User: The target is thioredoxin-dependent peroxiredoxin, with this sequence: MAKEPKNVTSFTAYPAPDFVLPSSVGGETSSAALKGSWFVLFFYPTDNTPTCTQEACDFSAALPEFEKLGVKLFGISKDSLKDHEKFIQKYGLRMPLLSDVDTSTINAFGSWTEKKLYGRAYMGTDRSTFIVDARGYVRQVWHKVKVKGHIQDVLESLRHLLKT
The starting nanobody, numbered sequentially, is: QVQLQESGGGLVQPGGSLRLSCSASGSVRNILTMGWYRQALGKQRELVANISRSDIEYYIDSVKGRFTISRDNAKNMVYLQMNSLKPEDTAVYFCNARQLLSLNSGYANFYWGQGTQVTVSS

Backbone model:
């Protein structure tokens, strides 16, 4: 399922790319301002599609668990802020969504990849999730995420990482 | 947190109109969305319409073209104009606000009014 193994003891931490992105809750969210906080980023292809909606709703429903752990949660896609507002309004999403219209942050995280639809190749966002620690280091990553069970995998990994 | 109070419900015949009002008070900062949900007897509460702080309106399919949401920011009011009412619109209508819980987290929570009954019957 994911490129990276679940077992955090086999994972080599690396600095997360820097970013500054417009936020659905106003202003910008930056990697620099997030220093001192653990956070999770989930990258998804497109607002308002069935799989992306299920993923976003799952993360939103789990927000109390992330808050309890003291971990911030952000979704990222190439959709505009206006698209994010509509998506949030329709499904009642509770976490901020960041807008990466030029895909530079998606690409910097290694999540802008070649995909196929009906045999045609195109570039798109790999459904992926990153755990970033308070120093700004990636401590776990999932690529090519399958939504079923994913939130629980992320929370389990966070609980393990935060214990040590 | 925001406090919400609805008014304007009542009994109306099919094809009639009602206008619901919602007054927001208390802490009214950082409200991202205001709107209306409804709950019919024996059913779960469902979104009807909402409006964002950027004036983006959303309606469920069953009310499009019949209901109109609007707001008056100076009075902290949100309105739902309900036209061409049908028996299936019968429900308790709840005003709702999605308000930031914390600026640092960016997390929002839902806050509710007490509800106002709308009954569409001959």
């Amino acid at each position: 399922m994911a490129k990276e193994p679940k077992n955090v003891t086999s994972f080599t931490a690396y600095p997360a790319p820097d970013f500054v992105l417009p936020s659905s809750v106003g202003g910008e969210t930056s990697s620099a301002a997030l220093k001192g906080s653990w956070f999770v980023l989930f990258f998804y292809p497109t607002d308002n599609t069935p799989t992306c909606t299920q993923e976003a709703c799952d993360f939103s429903a789990a927000l109390p668990e992330f808050e309890k752990l003291g971990v911030k949660l952000f979704g990222i896609s190439k959709d505009s802020l206006k698209d994010h507002e509509k998506f949030i309004q329709k499904y009642g999403l509770r976490m901020p969504l960041l807008s990466d219209v030029d895909t530079s942050t998606i690409n910097a995280f290694g999540s802008w990849t070649e995909k196929k639809l009906y045999g045609r190749a195109y570039m798109g966002t790999d459904r992926s999730t990153f755990i970033v620690d308070a120093r700004g280091y990636v401590r776990q990553v999932w690529h090519k995420v399958k939504v079923k069970g994913h939130i629980q995998d992320v929370l389990e990994s966070l609980r393990h990482l935060l214990k040590t | 947190q925001v406090q919400l109070q609805e008014s304007g419900g009542g009994l109306v015949q099919p094809g009639g109109s009602l206008r619901l009002s919602c007054s927001a008070s208390g802490s009214v900062r950082n409200i991202l969305t205001m709107g209306w949900y409804r709950q019919a007897l024996g059913k779960q509460r469902e979104l009807v319409a909402n409006i964002s702080r950027s004036d983006i309106e959303y309606y469920i399919d069953s009310v499009k073209g019949r209901f109109t949401i609007s707001r008056d920011n100076a009075k902290n009011m949100v309105y739902l104009q309900m036209n061409s009412l049908k028996p299936e619109d019968t429900a308790v209508y709840f005003c709702n606000a999605r308000q930031l819980l914390s600026l640092n987290s960016g997390y929002a929570n839902f806050y509710w009014g007490q509800g106002t009954q709308v009954t569409v019957s001959s």

Model: All structures and binding effects here are computational predictions, not experimental measurements.

User: Is the nanobody's S52->V mutant a weaker or stronger partner for the target?

Model: Weaker, the predictions suggest. In CDR2, S52 rests against the target's Q89, whereas valine only grazes E85, and the pose shifts. Binder R98 gains a salt bridge to E85, but binder N50 loses its hydrogen bonds to Q89. A branched, nonpolar side chain probably fits this polar spot poorly.

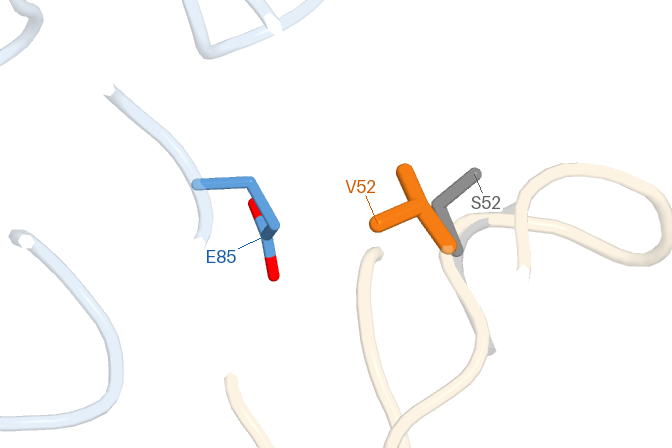
S52->V near target E85, with the old binder laid onto the new pose; old side chains are gray, new ones orange and target residues blue. In every panel, a dashed line is a polar contact in that particular model; the text follows the consensus of the predictions, so the two can differ.

User: Does S54->F with S105->T do anything to binding?

Model: Yes, it is predicted to weaken it greatly. S54 in CDR2 hydrogen-bonds to the target's E85, and S105 in CDR3 brushes its P96. The mutant has no reliable pose. Phenylalanine cannot replace the serine's hydrogen bond, although either mutation could be responsible.

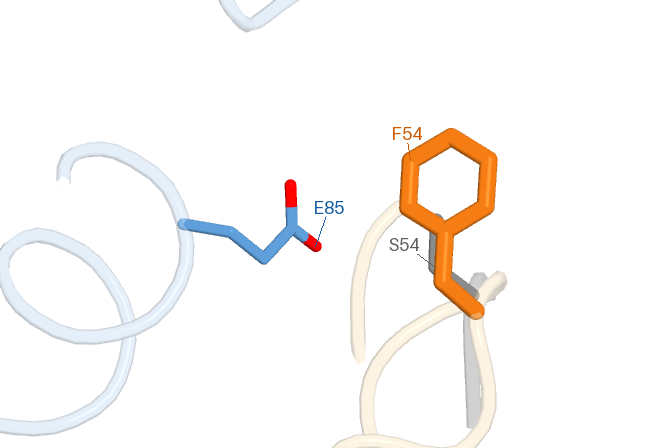
S54->F beside target E85.

User: Assess whether L101->D with A108->P damages binding.

Model: It does; predicted binding suffers badly. In CDR3, L101 lies at the edge of the target's E67, while A108 hydrogen-bonds through its backbone to R94. No convincing complex emerges. Aspartate might repel E67, and proline lacks a backbone NH to donate, so both are suspects.

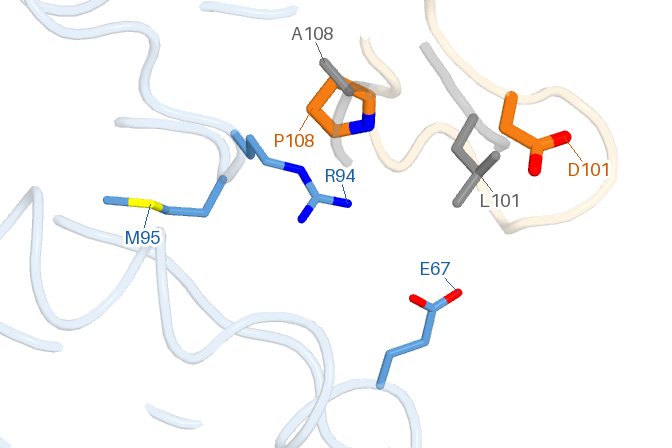
A108->P and L101->D laid onto the earlier pose, with target E67, R94 and M95.

User: Is the T33->I mutant a weaker or stronger partner?

Model: Much weaker, by prediction. T33 in CDR1 makes only glancing contact with the target's Q89, and the isoleucine version cannot be placed with confidence. So faint a contact does not explain the loss.

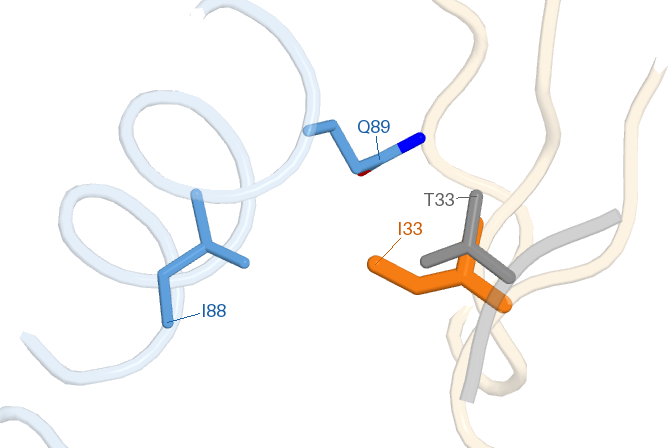
T33->I near target I88 and Q89.

User: Does Y107->V with F110->P affect binding at all?

Model: Yes, it greatly strengthens predicted binding, and this becomes the current lead. In CDR3, Y107 lies against the target's L63, E67 and P96 and hydrogen-bonds to the backbone of V71 and L73. Valine keeps only the hydrophobic contact with L63. F110 sits on target G92, whereas proline skims R94.

Binder N104 loses its backbone bond to K72, but T33, N50 and Y58 engage the target's Q89 more fully. Smaller CDR3 residues may let the nanobody settle against that helix, though neither mutation can be credited alone.

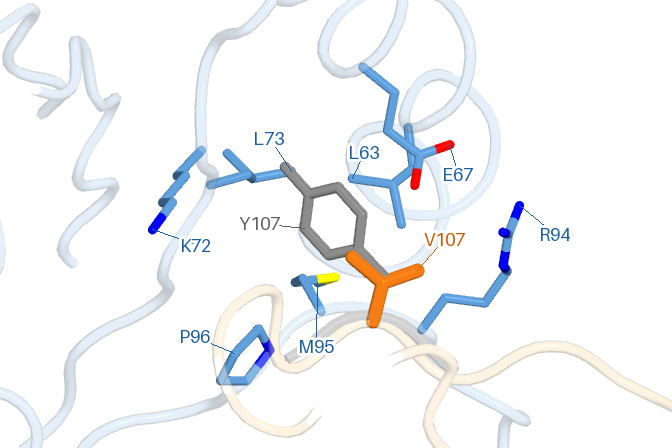
Y107->V among target L63, E67, K72, L73 and R94 to P96.

User: Assess whether R98->N harms binding.

Model: It doesn't; modelled binding improves, so the current lead takes N98. This CDR3 arginine touches the target's G92 and hydrogen-bonds to its backbone, while asparagine hardly reaches it. Lost contacts do not explain a gain, but removing a positive charge near target R94 might help.

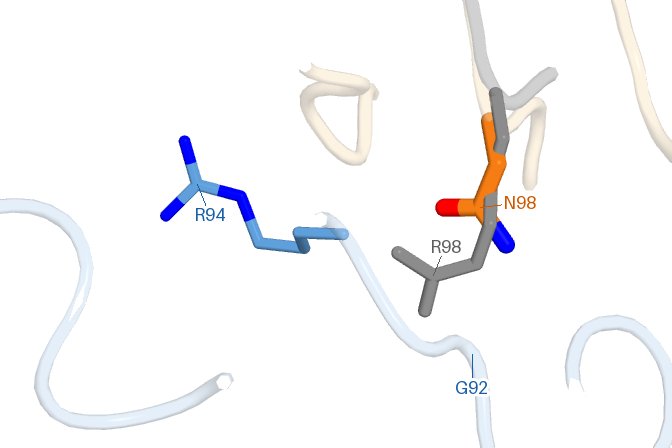
R98->N near target G92 and R94.

User: Is the mutant with Y58->I and V107->E weaker or stronger?

Model: Far weaker, according to the predictions. Isoleucine in CDR2 preserves the tyrosine's contacts with target Q89 and K90. Glutamate still touches L63, but brings its negative charge close to the target's E67. CDR2 also loses some contact with K82 and E85. Repulsion is plausible, though losing the aromatic ring may matter too.

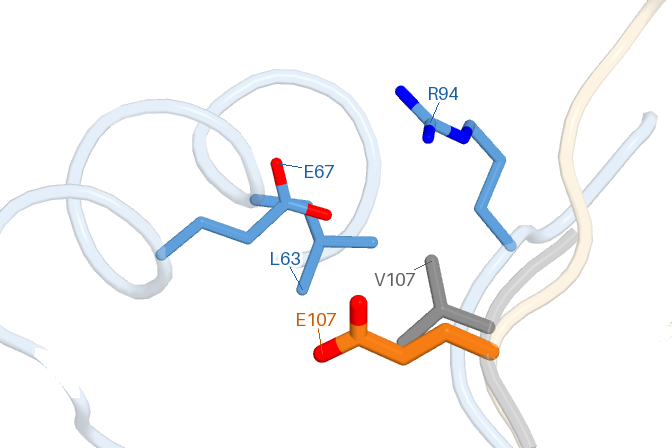
V107->E with target L63, E67 and R94.

User: Does S54->N with P110->L change binding?

Model: Yes, predicted binding weakens sharply. Asparagine keeps a hydrogen bond to the target's E85 but loses the one from the serine's backbone, and neighboring S52 lets go of E85. Leucine packs against target R94 more than proline does, and binder N98 gains a bond to the L93 backbone. The looser hold on E85 may outweigh these gains, but the mutations' effects cannot be separated.

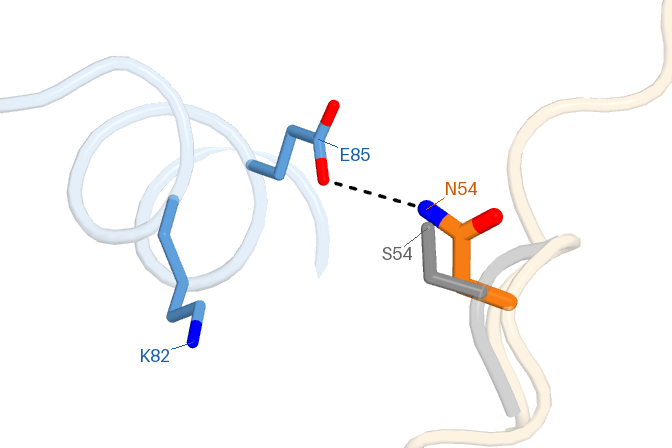
S54->N beside target K82 and E85.

User: Assess whether I51->F damages binding.

Model: It doesn't; computed binding improves, and F51 joins the current lead. Both side chains have only marginal contact with the target's Q89. However, binder S52 now packs against Q89, and the backbone of binder R53 bonds to E85. The ring may act indirectly, by adjusting how CDR2 sits.

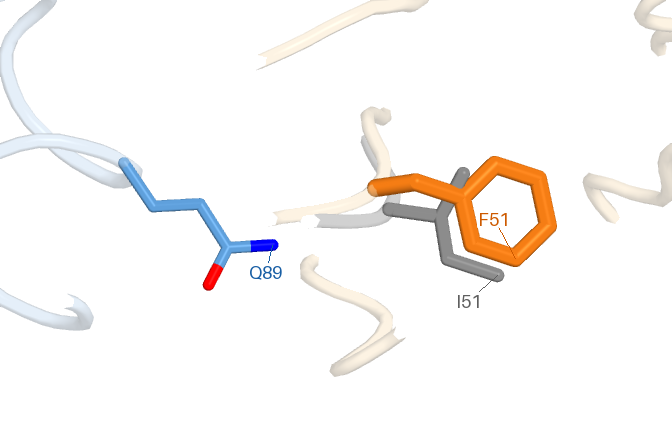
I51->F near target Q89.

User: On this lead, is T33->I a weaker or stronger partner?

Model: Weaker, the predictions indicate. T33 by now rests on the target's Q89, and isoleucine reaches I88 as well. Yet the binder's framework residue L47 loses K90, and R53 loses its backbone bond to E85. The extra bulk may disturb the fit along this helix.

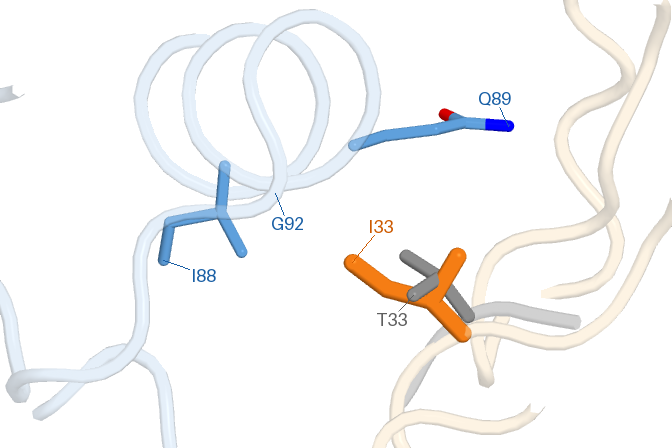
T33->I with target I88, Q89 and G92.

User: Does L100->Q with A108->R do anything to binding?

Model: Yes, it is expected to weaken it severely. L100 in CDR3 covers the target's V25, and A108 pairs with the R94 backbone. The mutant finds no dependable pose. Glutamine makes a hydrophobic contact polar, and arginine puts like charge beside R94; either could be costly.

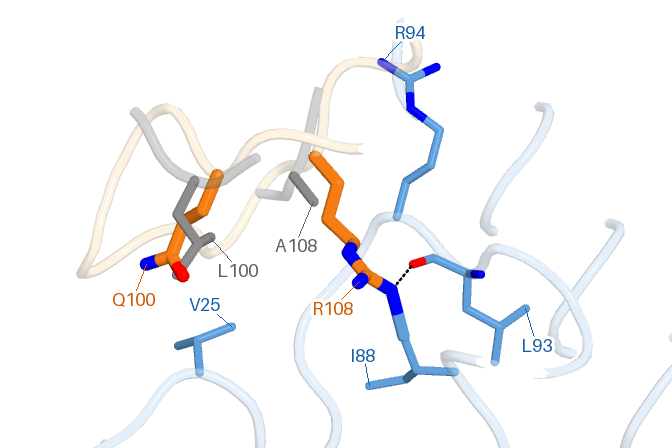
A108->R and L100->Q near target V25, I88, L93 and R94.

User: Assess whether T33->I with A108->L hurts binding.

Model: It doesn't; predicted binding is about level, and the current lead stays. I33 again touches target I88 and Q89. L108 retains the alanine's backbone bonds to R94 and adds packing against it. Binder L32 gains contact with V25, while R53 loses its bonds to V25 and E85. Since T33->I alone is unfavorable on this lead, leucine seems to compensate.

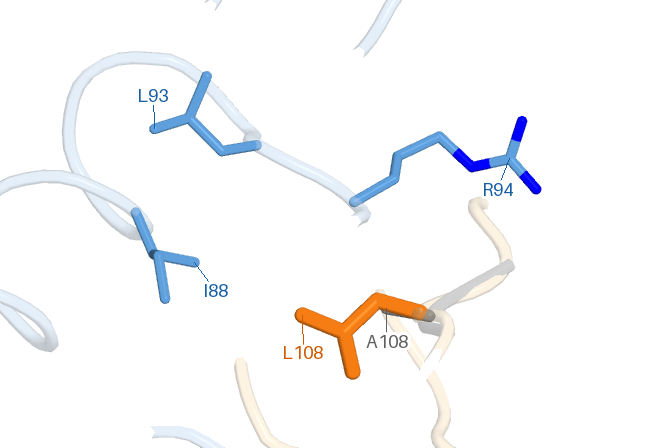
A108->L beside target I88, L93 and R94.

User: Is the Y58->S mutant weaker or stronger?

Model: Much weaker, as modelled. Tyrosine spans the target's Q89 and K90, but serine reaches only Q89. Binder I56 also loses K86, and R53 its bond to E85, despite new packing of A108 on R94. The broad ring probably supports CDR2 by lying along those long target side chains.

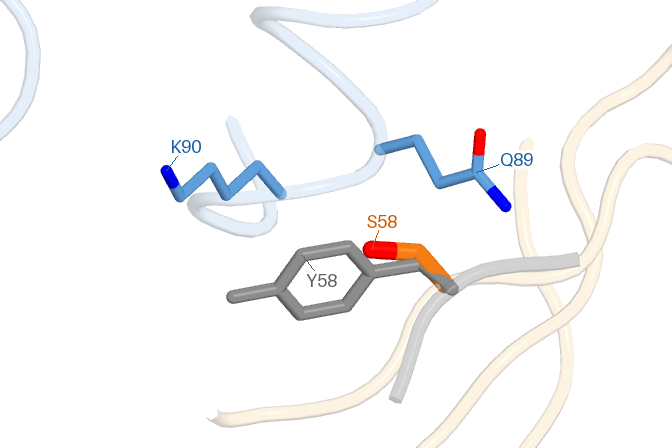
Y58->S beside target Q89 and K90.

User: Does L32->F with A108->L alter binding?

Model: Yes, it strengthens predicted binding, and both enter the current lead. In CDR1, L32 scarcely reaches the target's V25, whereas phenylalanine packs against it. L108 preserves the backbone bonds to R94. Binder N104 regains its bond to K72, though R53 loses bonds to V25 and E85, and N109 to R94. Better hydrophobic cover of V25 may contribute, but the gain belongs to the pair.

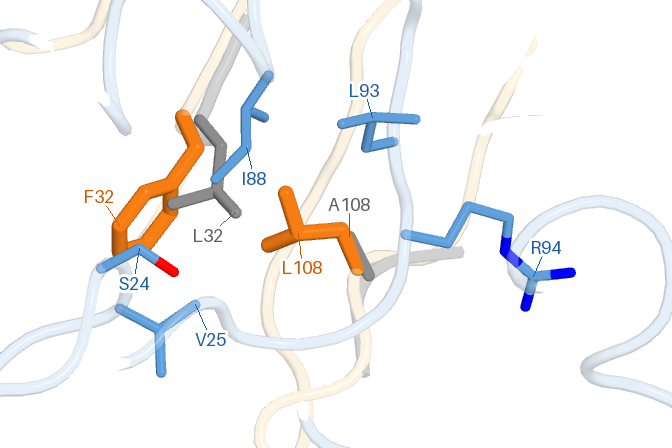
A108->L and L32->F with target S24, V25, I88, L93 and R94.

User: Assess whether N50->Y with G106->S damages binding.

Model: It does; predicted binding drops steeply. N50 in CDR2 is hydrogen-bonded to both the side chain and backbone of the target's Q89. G106 in CDR3 lightly borders V25 and R94 to P96. The mutant's placement is uncertain. Tyrosine could disrupt the Q89 bonds, or serine could restrict a turn that needs glycine.

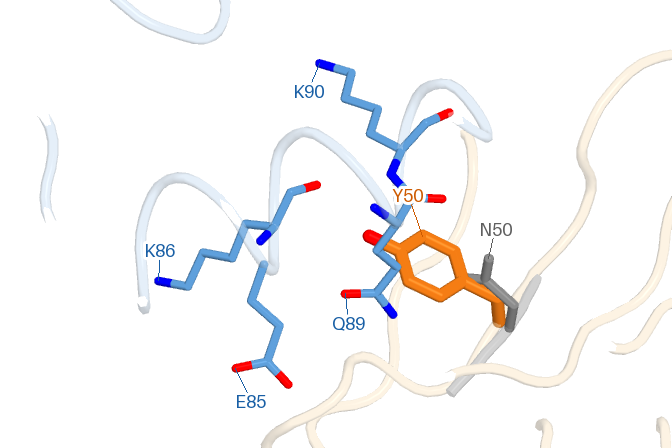
N50->Y laid onto the earlier pose, with target E85, K86, Q89 and K90.

User: Is the S105->A mutant a weaker or stronger partner?

Model: Apparently neither, in the predictions, so the current lead keeps serine. S105 just brushes the target's P96, and alanine makes no lasting contact. The hydroxyl seems to contribute little.

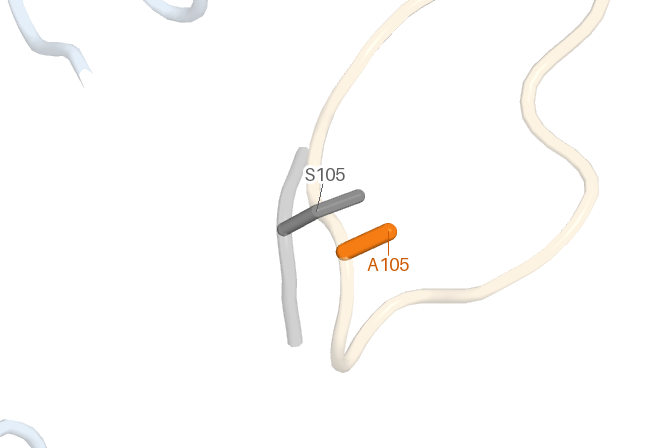
S105->A, with no target residue close enough to draw.

User: Which design is best overall, and what does this target want?

Model: The best carries L32->F, I51->F, R98->N, Y107->V, A108->L and F110->P, and is predicted to bind far better than the start, with a confidently modelled interface: QVQLQESGGGLVQPGGSLRLSCSASGSVRNIFTMGWYRQALGKQRELVANFSRSDIEYYIDSVKGRFTISRDNAKNMVYLQMNSLKPEDTAVYFCNANQLLSLNSGVLNPYWGQGTQVTVSS

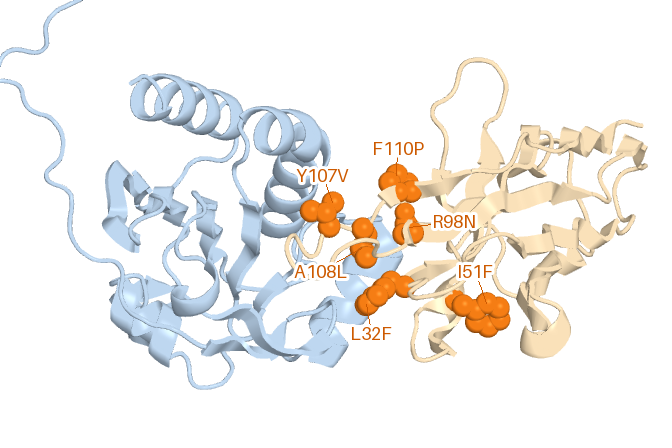
The final complex, with the target pale blue, the binder pale orange and changed side chains as orange spheres.

The predictions favor a close polar fit to the target's helix around E85 and Q89. On the binder, that means N50 bonding to Q89, small serines at 52 and 54 bonding to E85, and threonine rather than isoleucine at 33. I56, aromatic Y58 and L47 supply packing along K86, Q89 and K90, with F51 apparently helping indirectly.

Elsewhere they favor nonpolar side chains: F32 on the target's V25, V107 on L63, and L108 and P110 beside R94, along with neutral N98. Backbone bonds from binder 108 to R94 and 104 to K72 complete the interface.

They disfavor valine at 52 and serine at 58. Evidence from paired mutations also cautions against bulk at 50 or 54, proline at 108, negative charge near the target's E67 and positive charge near its R94.